The target, a DUF4398 domain-containing protein from a Planctomycetota bacterium: MRLGLYVTVMVWLGTAITVGCGGGERRSRSKSSRWKRLQREAQEYCKKGDRSLRTALRLKEERGQTAADPYFRDAREYFQRALGIYEELNRRFPGKFRPMIKEIQDRLYTITKESGFSG

The starting design, a 90-residue minibinder: MLEEDIERLLELLRRGASREEVIRELLRIFRRHFPRGDEDEADELWDRLVDYYMREGYPPPPDSGFSMYEISELFEEAAEEVRRERRRRR

Predicted structure:
């Protein structure tokens, strides 16, 4: 038997527990699970963006623009990734993610103002 | 009545209430209006929250205690607790 079997073993044990039932997986699970997984991914990018932004602002005050700019760049990238995900989610579920989109846009605006260059 | 509960929740968020205070208020709302806490009721409550939030013109100020992603995390925590309460049954 070729490998990939760690996942197979775990699924097999779970399947053995439920094999006799044949009960349906929750059909709506795929819809709910998909948008929740995308939202969780966007949440993680927002956390990273906020950390990078806080670091950038602190370093700008303490050490100047040159020290801060790599962290502003990181924060912008994280928020841009989060924004892309929330925009995709909002296309599929109109209106549900508008507060997150607005919040991220405000963060990106702050980064543009505080990073001070080309922006 | 739901509108009053949501307005109270938004006011808590603006004052920078603790995670525990916000979760308690969310639990109160779920228990009163959405006691099953299943995905359909959680989605409905979220839709109402978003609609009310956007209609009231309450983007959180940058200094508020919670970002919107944090609010969504607290929401899921409260919904799960309601589901746990239902499973415990007396």
């Amino acid at each position: 038997m070729r490998l990939g079997l760690y996942v197979t073993v775990m699924v097999w044990l779970g399947t053995a527990i439920t094999v006799g039932c044949g009960g349906g997986e929750r059909r709506s699970r795929s819809k709910s699970s998909r948008w929740k997984r995308l939202q969780r991914e966007a949440q993680e990018y927002c956390k990273k963006g906020d950390r990078s932004l806080r670091t950038a602002l602190r370093l700008k005050e303490e050490r100047g623009q040159t020290a801060a700019d790599p962290y502003f760049r990181d924060a912008r990238e994280y928020f841009q990734r989060a924004l892309g995900i929330y925009e995709e989610l909002n296309r599929r579920f109109p209106g549900k993610f508008r507060p997150m989109i607005k919040e991220i846009q405000d963060r990106l605006y702050t980064i543009t103002k505080e990073s001070g260059f080309s922006g | 009545m739901l509108e009053e509960d949501i307005e109270r929740l938004l006011e808590l968020l603006r004052r920078g209430a603790s995670r525990e205070e916000v979760i308690r208020e969310l639990l109160r709302i779920f228990r009163r209006h959405f006691p099953r806490g299943d995905e359909d009721e959680a989605d409905e409550l979220w839709d109402r929250l978003v609609d009310y939030y956007m209609r009231e013109g309450y983007p959180p100020p940058p200094d508020s205690g919670f970002s919107m992603y944090e609010i969504s995390e607290l929401f899921e925590e409260a919904a799960e607790e309601v589901r746990r309460e239902r499973r415990r049954r007396r």

The site lay on the target's helices. The binder's third helix met target Lys96, Arg98, Pro99 and Met100, while its fourth lay against target Gln43, Cys46, Lys47, Asp50 and Glu103, with a loop running between the two. All structures and binding effects here were computed, not measured, and may be mistaken. Each step mutated the best binder so far, which we'll call the reference.

We began with Asp43 to Gln, Ser72 to Ala and Glu76 to Arg. Asp43 had grazed target Lys96, Ser72 had hydrogen-bonded to target Gln43, and Glu76 had no lasting partner. Judged against the reference, the predicted hold was far looser. No reliable placement emerged. Alanine lacks serine's hydroxyl, which may have mattered, but any of the three could have been responsible.

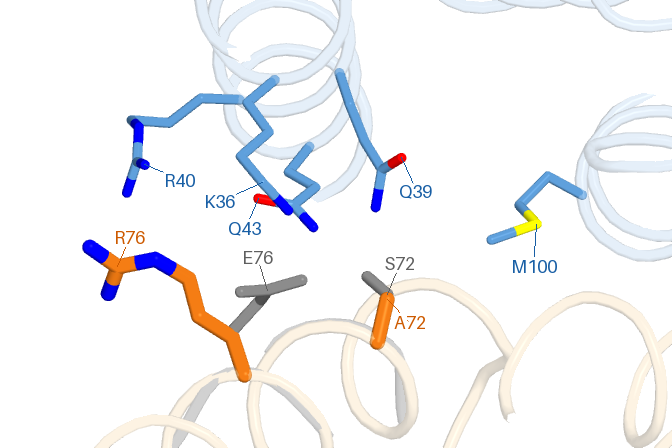
Glu76 to Arg and Ser72 to Ala near target Gln39, Arg40 and Gln43, with old side chains gray, new ones orange and target residues blue. Each close-up shows one of several predicted models, with close polar atoms joined by dashes; a bond that most other predictions lack is treated as absent in the text.

Step two combined Met54 to Leu, Met68 to Trp and Tyr69 to Gln. Met54 had rested on target Arg98 and Pro99, Met68 on target Pro99, Met100 and Glu103, and Tyr69 on target Gln43, Cys46 and Lys47, with a hydrogen bond to Asp50. For predicted binding, the set was highly detrimental. The binder's position became uncertain, perhaps because so much packing was disturbed at once.

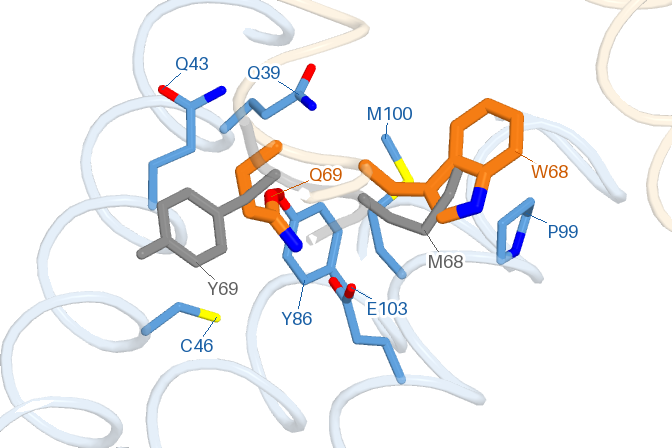
Tyr69 to Gln and Met68 to Trp near target Cys46, Met100 and Glu103.

Next came Pro62 to Ile, at a loop position with no stable contact. The prediction was a large gain of affinity, and this became the reference. Ile62 lay against target Asp50, Leu53, Arg54 and Arg107. As the binder shifted, its Asp63 formed a salt bridge with target Arg54 and its Ser67 a hydrogen bond with target Asp50. The new packing may have helped, as may freeing the loop from proline's rigid ring.

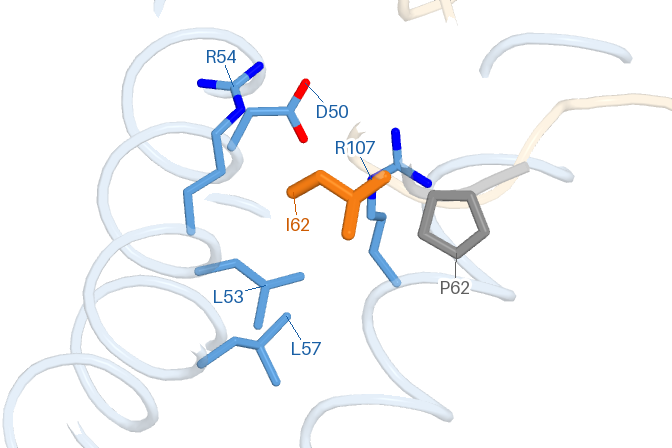
Pro62 to Ile near target Asp50, Leu53, Arg54 and Arg107.

Step four brought Asp43 to Asn, Ile62 to Met and Glu77 to Pro. Asp43 had been paired with target Lys96, Ile62 had the contacts we just saw, and Glu77 had none. As modeled, the set appeared to leave binding about the same, so the reference stayed. Asn43 met target Trp12, and Met62 kept target Leu53 and Arg107. The bonds from binder Asp63 and Ser67 disappeared, possibly offset by a new hydrogen bond from binder Tyr53 to target Glu103.

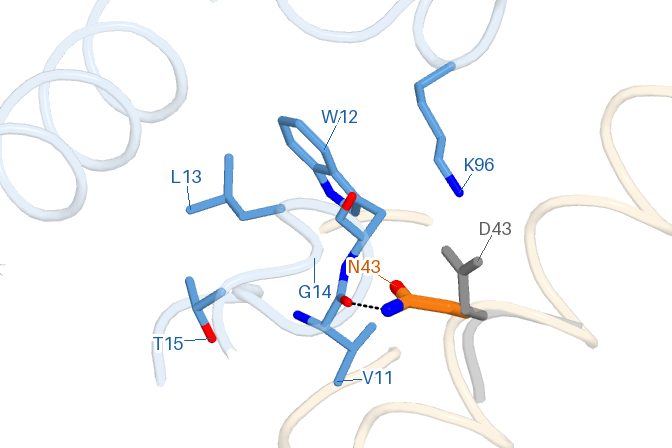
Asp43 to Asn near target Trp12 and Lys96.

Then came Leu13 to Arg, Tyr69 to Trp and Ile71 to Leu. Only Tyr69 had engaged the target, at Cys46, Lys47 and Asp50. Grafting these onto the reference improved its predicted grip, and all three were carried forward. Arg13 formed a salt bridge with target Glu103, which binder Tyr53 now hydrogen-bonded too. Trp69 reached target Cys46, Phe79, Met100, Glu103, Ile104 and Arg107, while Leu71 stayed clear. A larger ring plausibly suited that partly hydrophobic patch, though its share could not be separated from the other mutations.

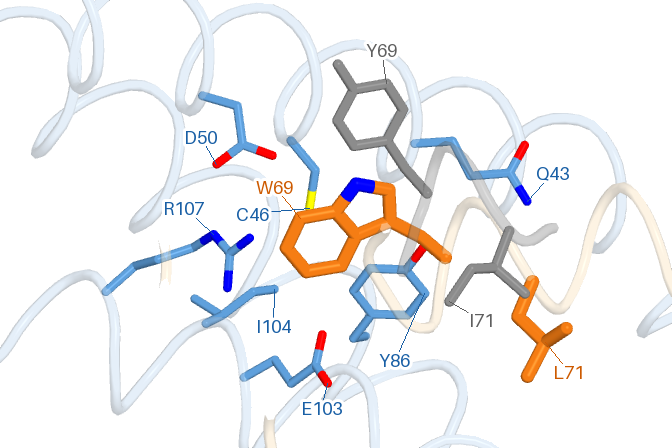
Tyr69 to Trp and Ile71 to Leu, with target Cys46, Glu103, Ile104 and Arg107.

Step six was Glu73 to Val, at a residue salt-bridged to target Lys47. The binder was expected to bind about as tightly, and the reference stood. Val73 only brushed target Gln43, while binder Glu76 found target Lys36. The original bridge was apparently dispensable, or the new one made up for it.

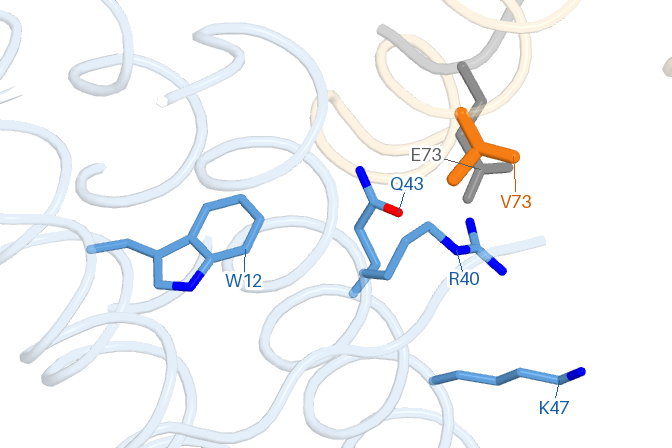
Glu73 to Val near target Gln43 and Lys47.

Step seven joined Ile62 to Ala, Glu76 to Asn and Glu80 to Asp. Ile62 had been touching target Leu53 and Arg107, Glu76 had skimmed target Thr8 and Gln39, and Glu80 had no partner. Against the reference, the modeled hold was neither firmer nor looser, and nothing was kept. Ala62 lost contact, and Asn76 hydrogen-bonded to the backbone of target Leu3. That hinted that the earlier gain at 62 owed something to removing proline, although the companion mutations could have masked a loss.

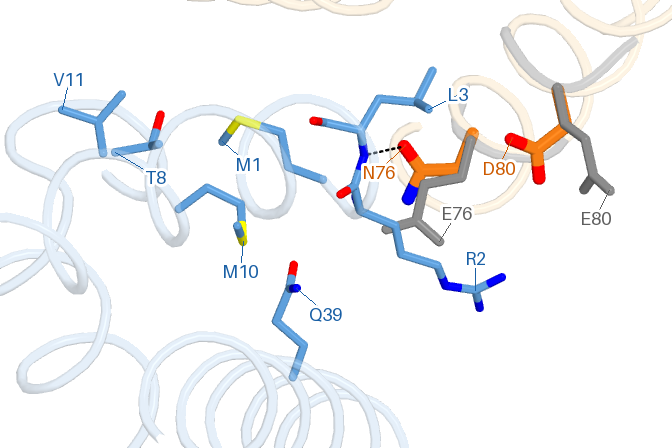
Glu76 to Asn and Glu80 to Asp, with target Leu3, Thr8 and Gln39.

We moved on to Asp43 to Glu, Glu73 to Lys and Leu74 to Tyr. The two acids had been paired with target Lys96 and Lys47 respectively, and Leu74 had been off the interface. For computed binding, the combination was severely detrimental. It gave no dependable complex. Lys73 might have been repelled by target Lys47, or the bulkier Tyr74 might have disturbed the binder's fold, but neither was tested alone.

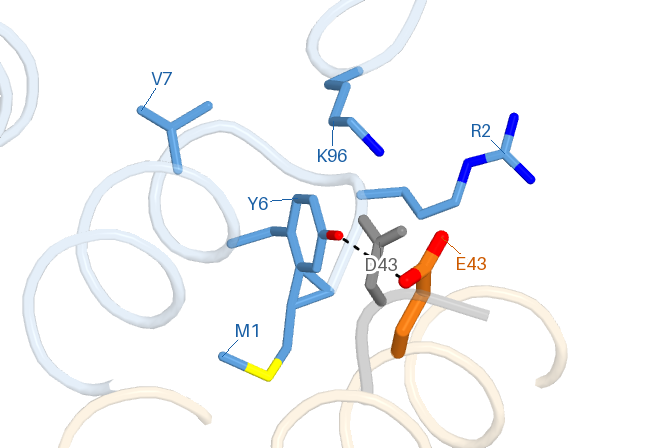
Asp43 to Glu near target Tyr6, Val7 and Lys96.

Step nine took Phe75 to Ile, Glu76 to Leu and Glu77 to Gln. Of these, only Glu76 had reached the target, lightly, at Thr8 and Gln39. The predicted outcome was a loss of affinity. Leu76 just grazed target Gly4 and Thr8, and binder Met54 slipped off target Lys102. Such small contact changes did not explain the result.

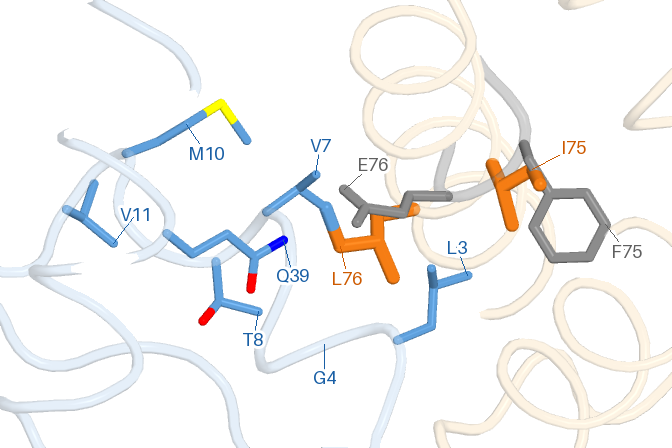
Glu76 to Leu and Phe75 to Ile, with target Gly4, Thr8 and Gln39.

Phe75 to Lys followed, alone, at a position with no regular target partner. It appeared to leave modeled binding unaffected and was set aside. Lys75 found no partner either. Binder Asp43 lost its bridge to target Lys96 and binder Met54 its contact with target Lys102, suggesting that neither was essential.

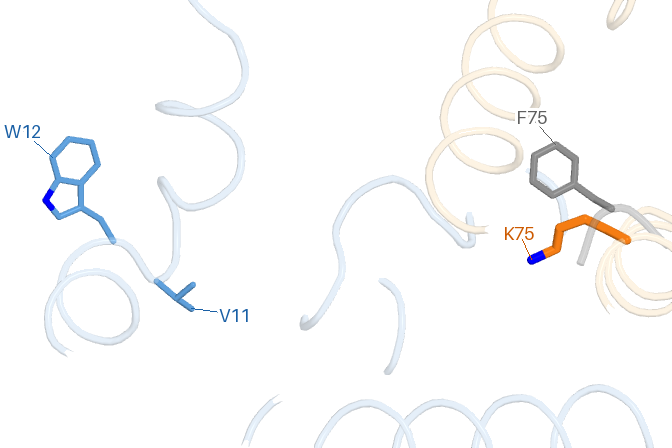
Phe75 to Lys near target Val11 and Trp12.

Step eleven made Tyr53 to Asn, Leu74 to Phe and Glu80 to Ser. Tyr53 had leaned on target Pro99 and Glu103 and hydrogen-bonded to the latter, while the other two had no contacts. Adding these to the reference greatly loosened its predicted grip. The binder adopted a different pose, with none of the new residues engaged. Losing the tyrosine was a likely cause, though both variants with an aromatic at 74 had fared badly.

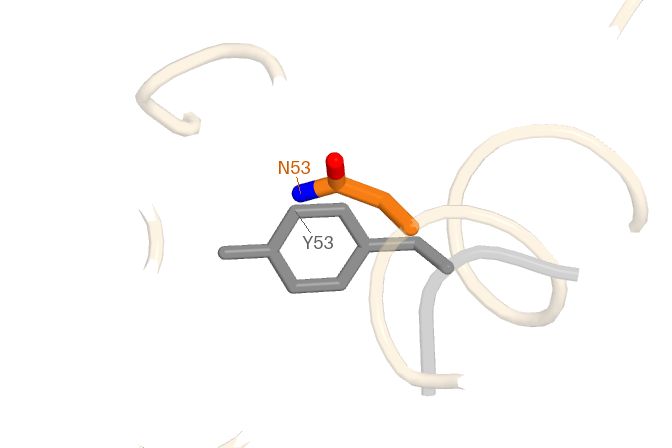
Tyr53 to Asn, with no target residue near enough to draw.

Then we had Pro59 to Ala, in the loop, where proline had lightly touched target Lys102, Glu103 and Asp106. With it, the binder was expected to bind more tightly, making this the new reference. Ala59 merely brushed target Asp106, but binder Tyr53 took over from Met54 against target Lys102. A less constrained loop may have let the neighboring helix settle better.

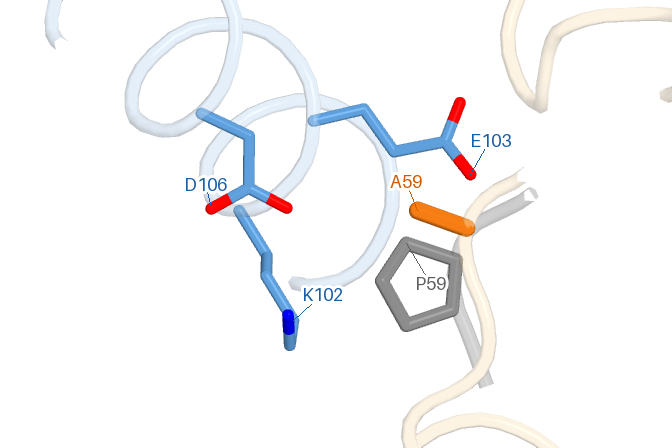
Pro59 to Ala near target Lys102, Glu103 and Asp106.

Step thirteen was Met54 to Glu, where methionine had lain across target Arg98 and Pro99. Compared with the reference, the computed hold was looser. Glu54 gained a salt bridge to target Arg98 but left Pro99. Binder Tyr53 also lost target Lys102, and binder Asp63 its bridge to target Arg54. An exposed charge pair was apparently a poor trade for methionine's nonpolar packing.

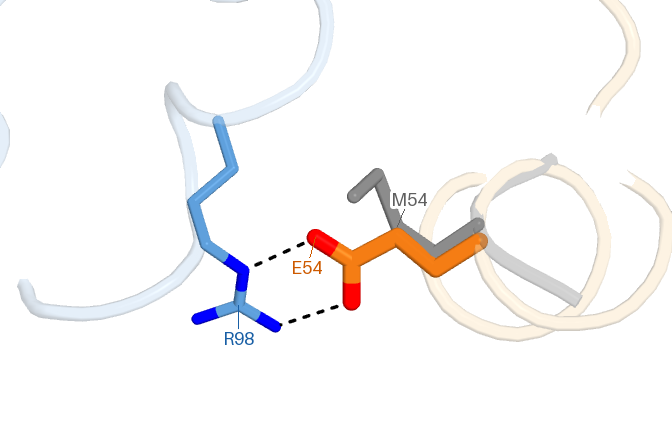
Met54 to Glu beside target Arg98.

Step fourteen grouped Leu10 to Phe, Leu49 to Ile and Phe66 to Ile, none of which had held a target contact. For predicted binding, the group was beneficial, and it entered the reference. The new residues also stayed off the target, and binder Met54 actually left target Pro99. The contacts offered no explanation, though better packing within the binder was a possibility.

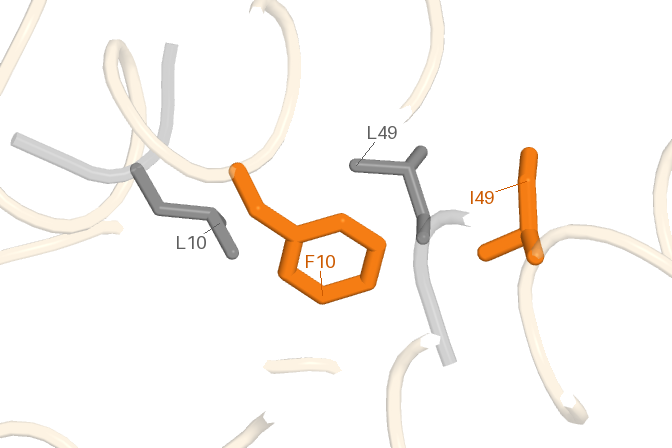
Leu10 to Phe and Leu49 to Ile, with no target residue within drawing range.

Next was Glu73 to Arg, reversing the charge that had paired with target Lys47. The prediction was no real change in affinity, so glutamate stayed. Arg73 rested against target Gln43 and Arg40, despite the latter's like charge. Together with the valine result, this suggested a tolerant position, and made charge reversal alone a doubtful explanation for step eight.

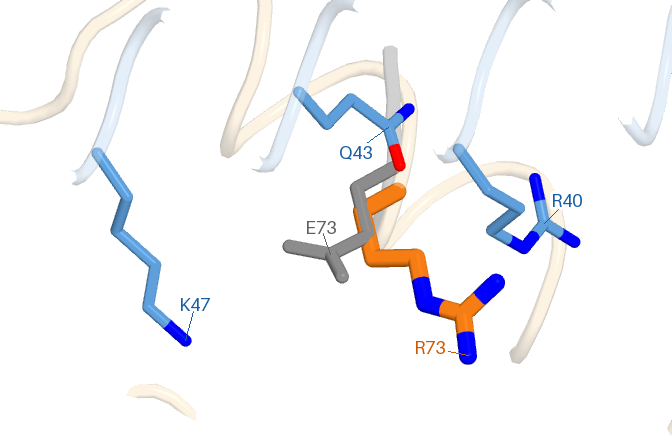
Glu73 to Arg near target Arg40, Gln43 and Lys47.

Step sixteen combined Glu44 to Tyr, Pro60 to Leu and Met68 to Pro. Glu44 had no partner, and Pro60 had skimmed target Glu103 and Arg107. Met68 had covered target Pro99, Met100 and Glu103, hydrogen-bonding to the last through its backbone. In the model, the set appeared to impair binding. Pro68 kept those neighbors but lost the bond, since proline has no backbone NH. That may have been the cost, even though Leu60 made its own backbone bond to target Glu103.

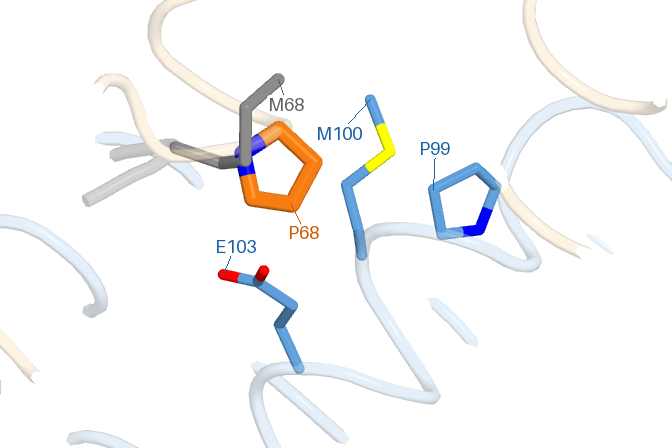
Met68 to Pro near target Pro99, Met100 and Glu103.

Then came His33 to Tyr, Tyr53 to Arg and Met54 to Ala. His33 had been clear of the target, Tyr53 had engaged target Pro99, Lys102 and Glu103, and Met54 had touched target Arg98. Putting these onto the reference loosened its predicted grip. Arg53 kept target Pro99 and formed a salt bridge with Glu103, but lost Lys102, and Ala54 reached nothing. The new bridge probably did not repay the lost packing, though no mutation was isolated.

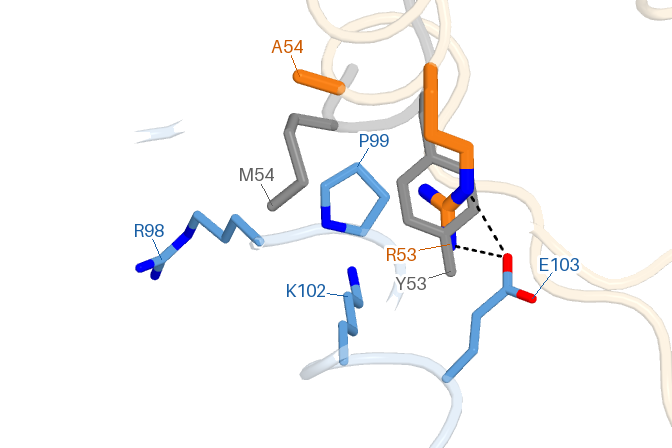
Tyr53 to Arg and Met54 to Ala near target Arg98, Pro99, Lys102 and Glu103.

Step eighteen was Asp47 to Gln, where aspartate had formed a salt bridge with target Lys96. The binder was expected to bind about as tightly, and the reference was unchanged. Gln47 made only glancing contact with that lysine, so the bridge seemed to contribute little, as is common for exposed ion pairs.

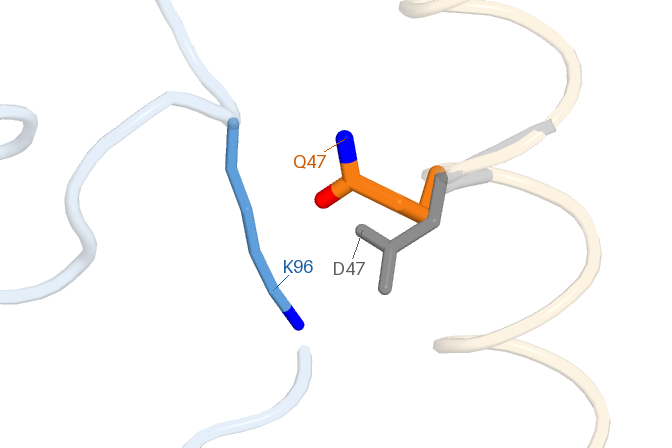
Asp47 to Gln beside target Lys96.

Step nineteen was Asp40 to Gln, at a third-helix position with no consistent contact. Set against the reference, the predicted hold was neither firmer nor looser, so aspartate remained. Gln40 found no partner either, which probably explained the indifference.

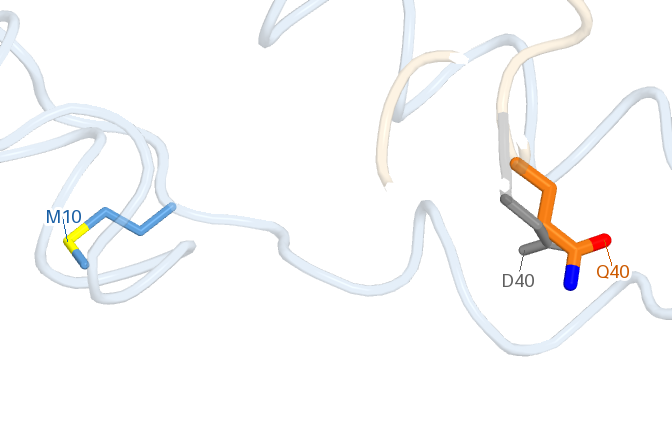
Asp40 to Gln near target Met10.

The best design overall was therefore the one from step fourteen, predicted to bind far better than the start, with a confidently modeled interface. It carried Phe10, Arg13, Ile49, Ala59, Ile62, Ile66, Trp69 and Leu71.

Its sequence: MLEEDIERLFELRRRGASREEVIRELLRIFRRHFPRGDEDEADELWDRIVDYYMREGYAPPIDSGISMWELSELFEEAAEEVRRERRRRR

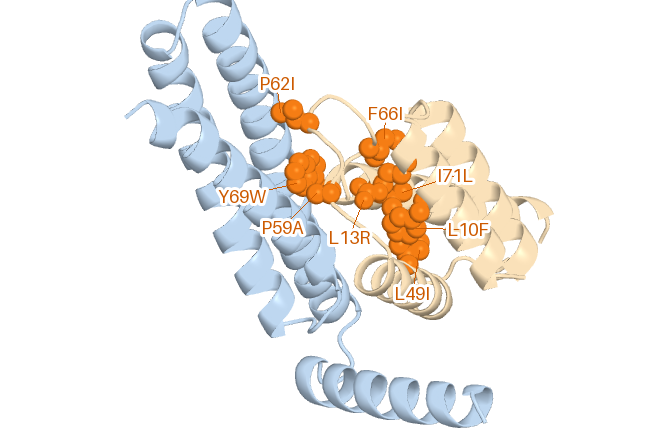
The whole final complex, with the target pale blue, the binder pale orange and side chains that differ from the start as orange spheres.

So what did this target want? The predictions favored broad packing around target Pro99 and Met100, supplied by binder Trp46, Val50, Tyr53 and Met68, with methionine at 54 against target Arg98. Trp46 and Val50 were never varied, so their roles rested on contacts alone. The best design also set a large aromatic, Trp69, against target Cys46, Phe79 and Ile104, and surrounded target Glu103 with a positive charge at 13, a tyrosine hydroxyl at 53 and the backbone at 68.

In the binder's loop, the predictions favored alanine at 59 and isoleucine at 62 over proline, although methionine and alanine at 62 were tolerated in combinations. The salt bridges from binder positions 43, 47 and 73 looked negotiable. What they disfavored was glutamate at 54 and, on the evidence of combined mutations only, replacing Tyr53, Met68 or Ser72, or putting an aromatic at 74. Overall, they favored keeping the central packing over trading it for another salt bridge.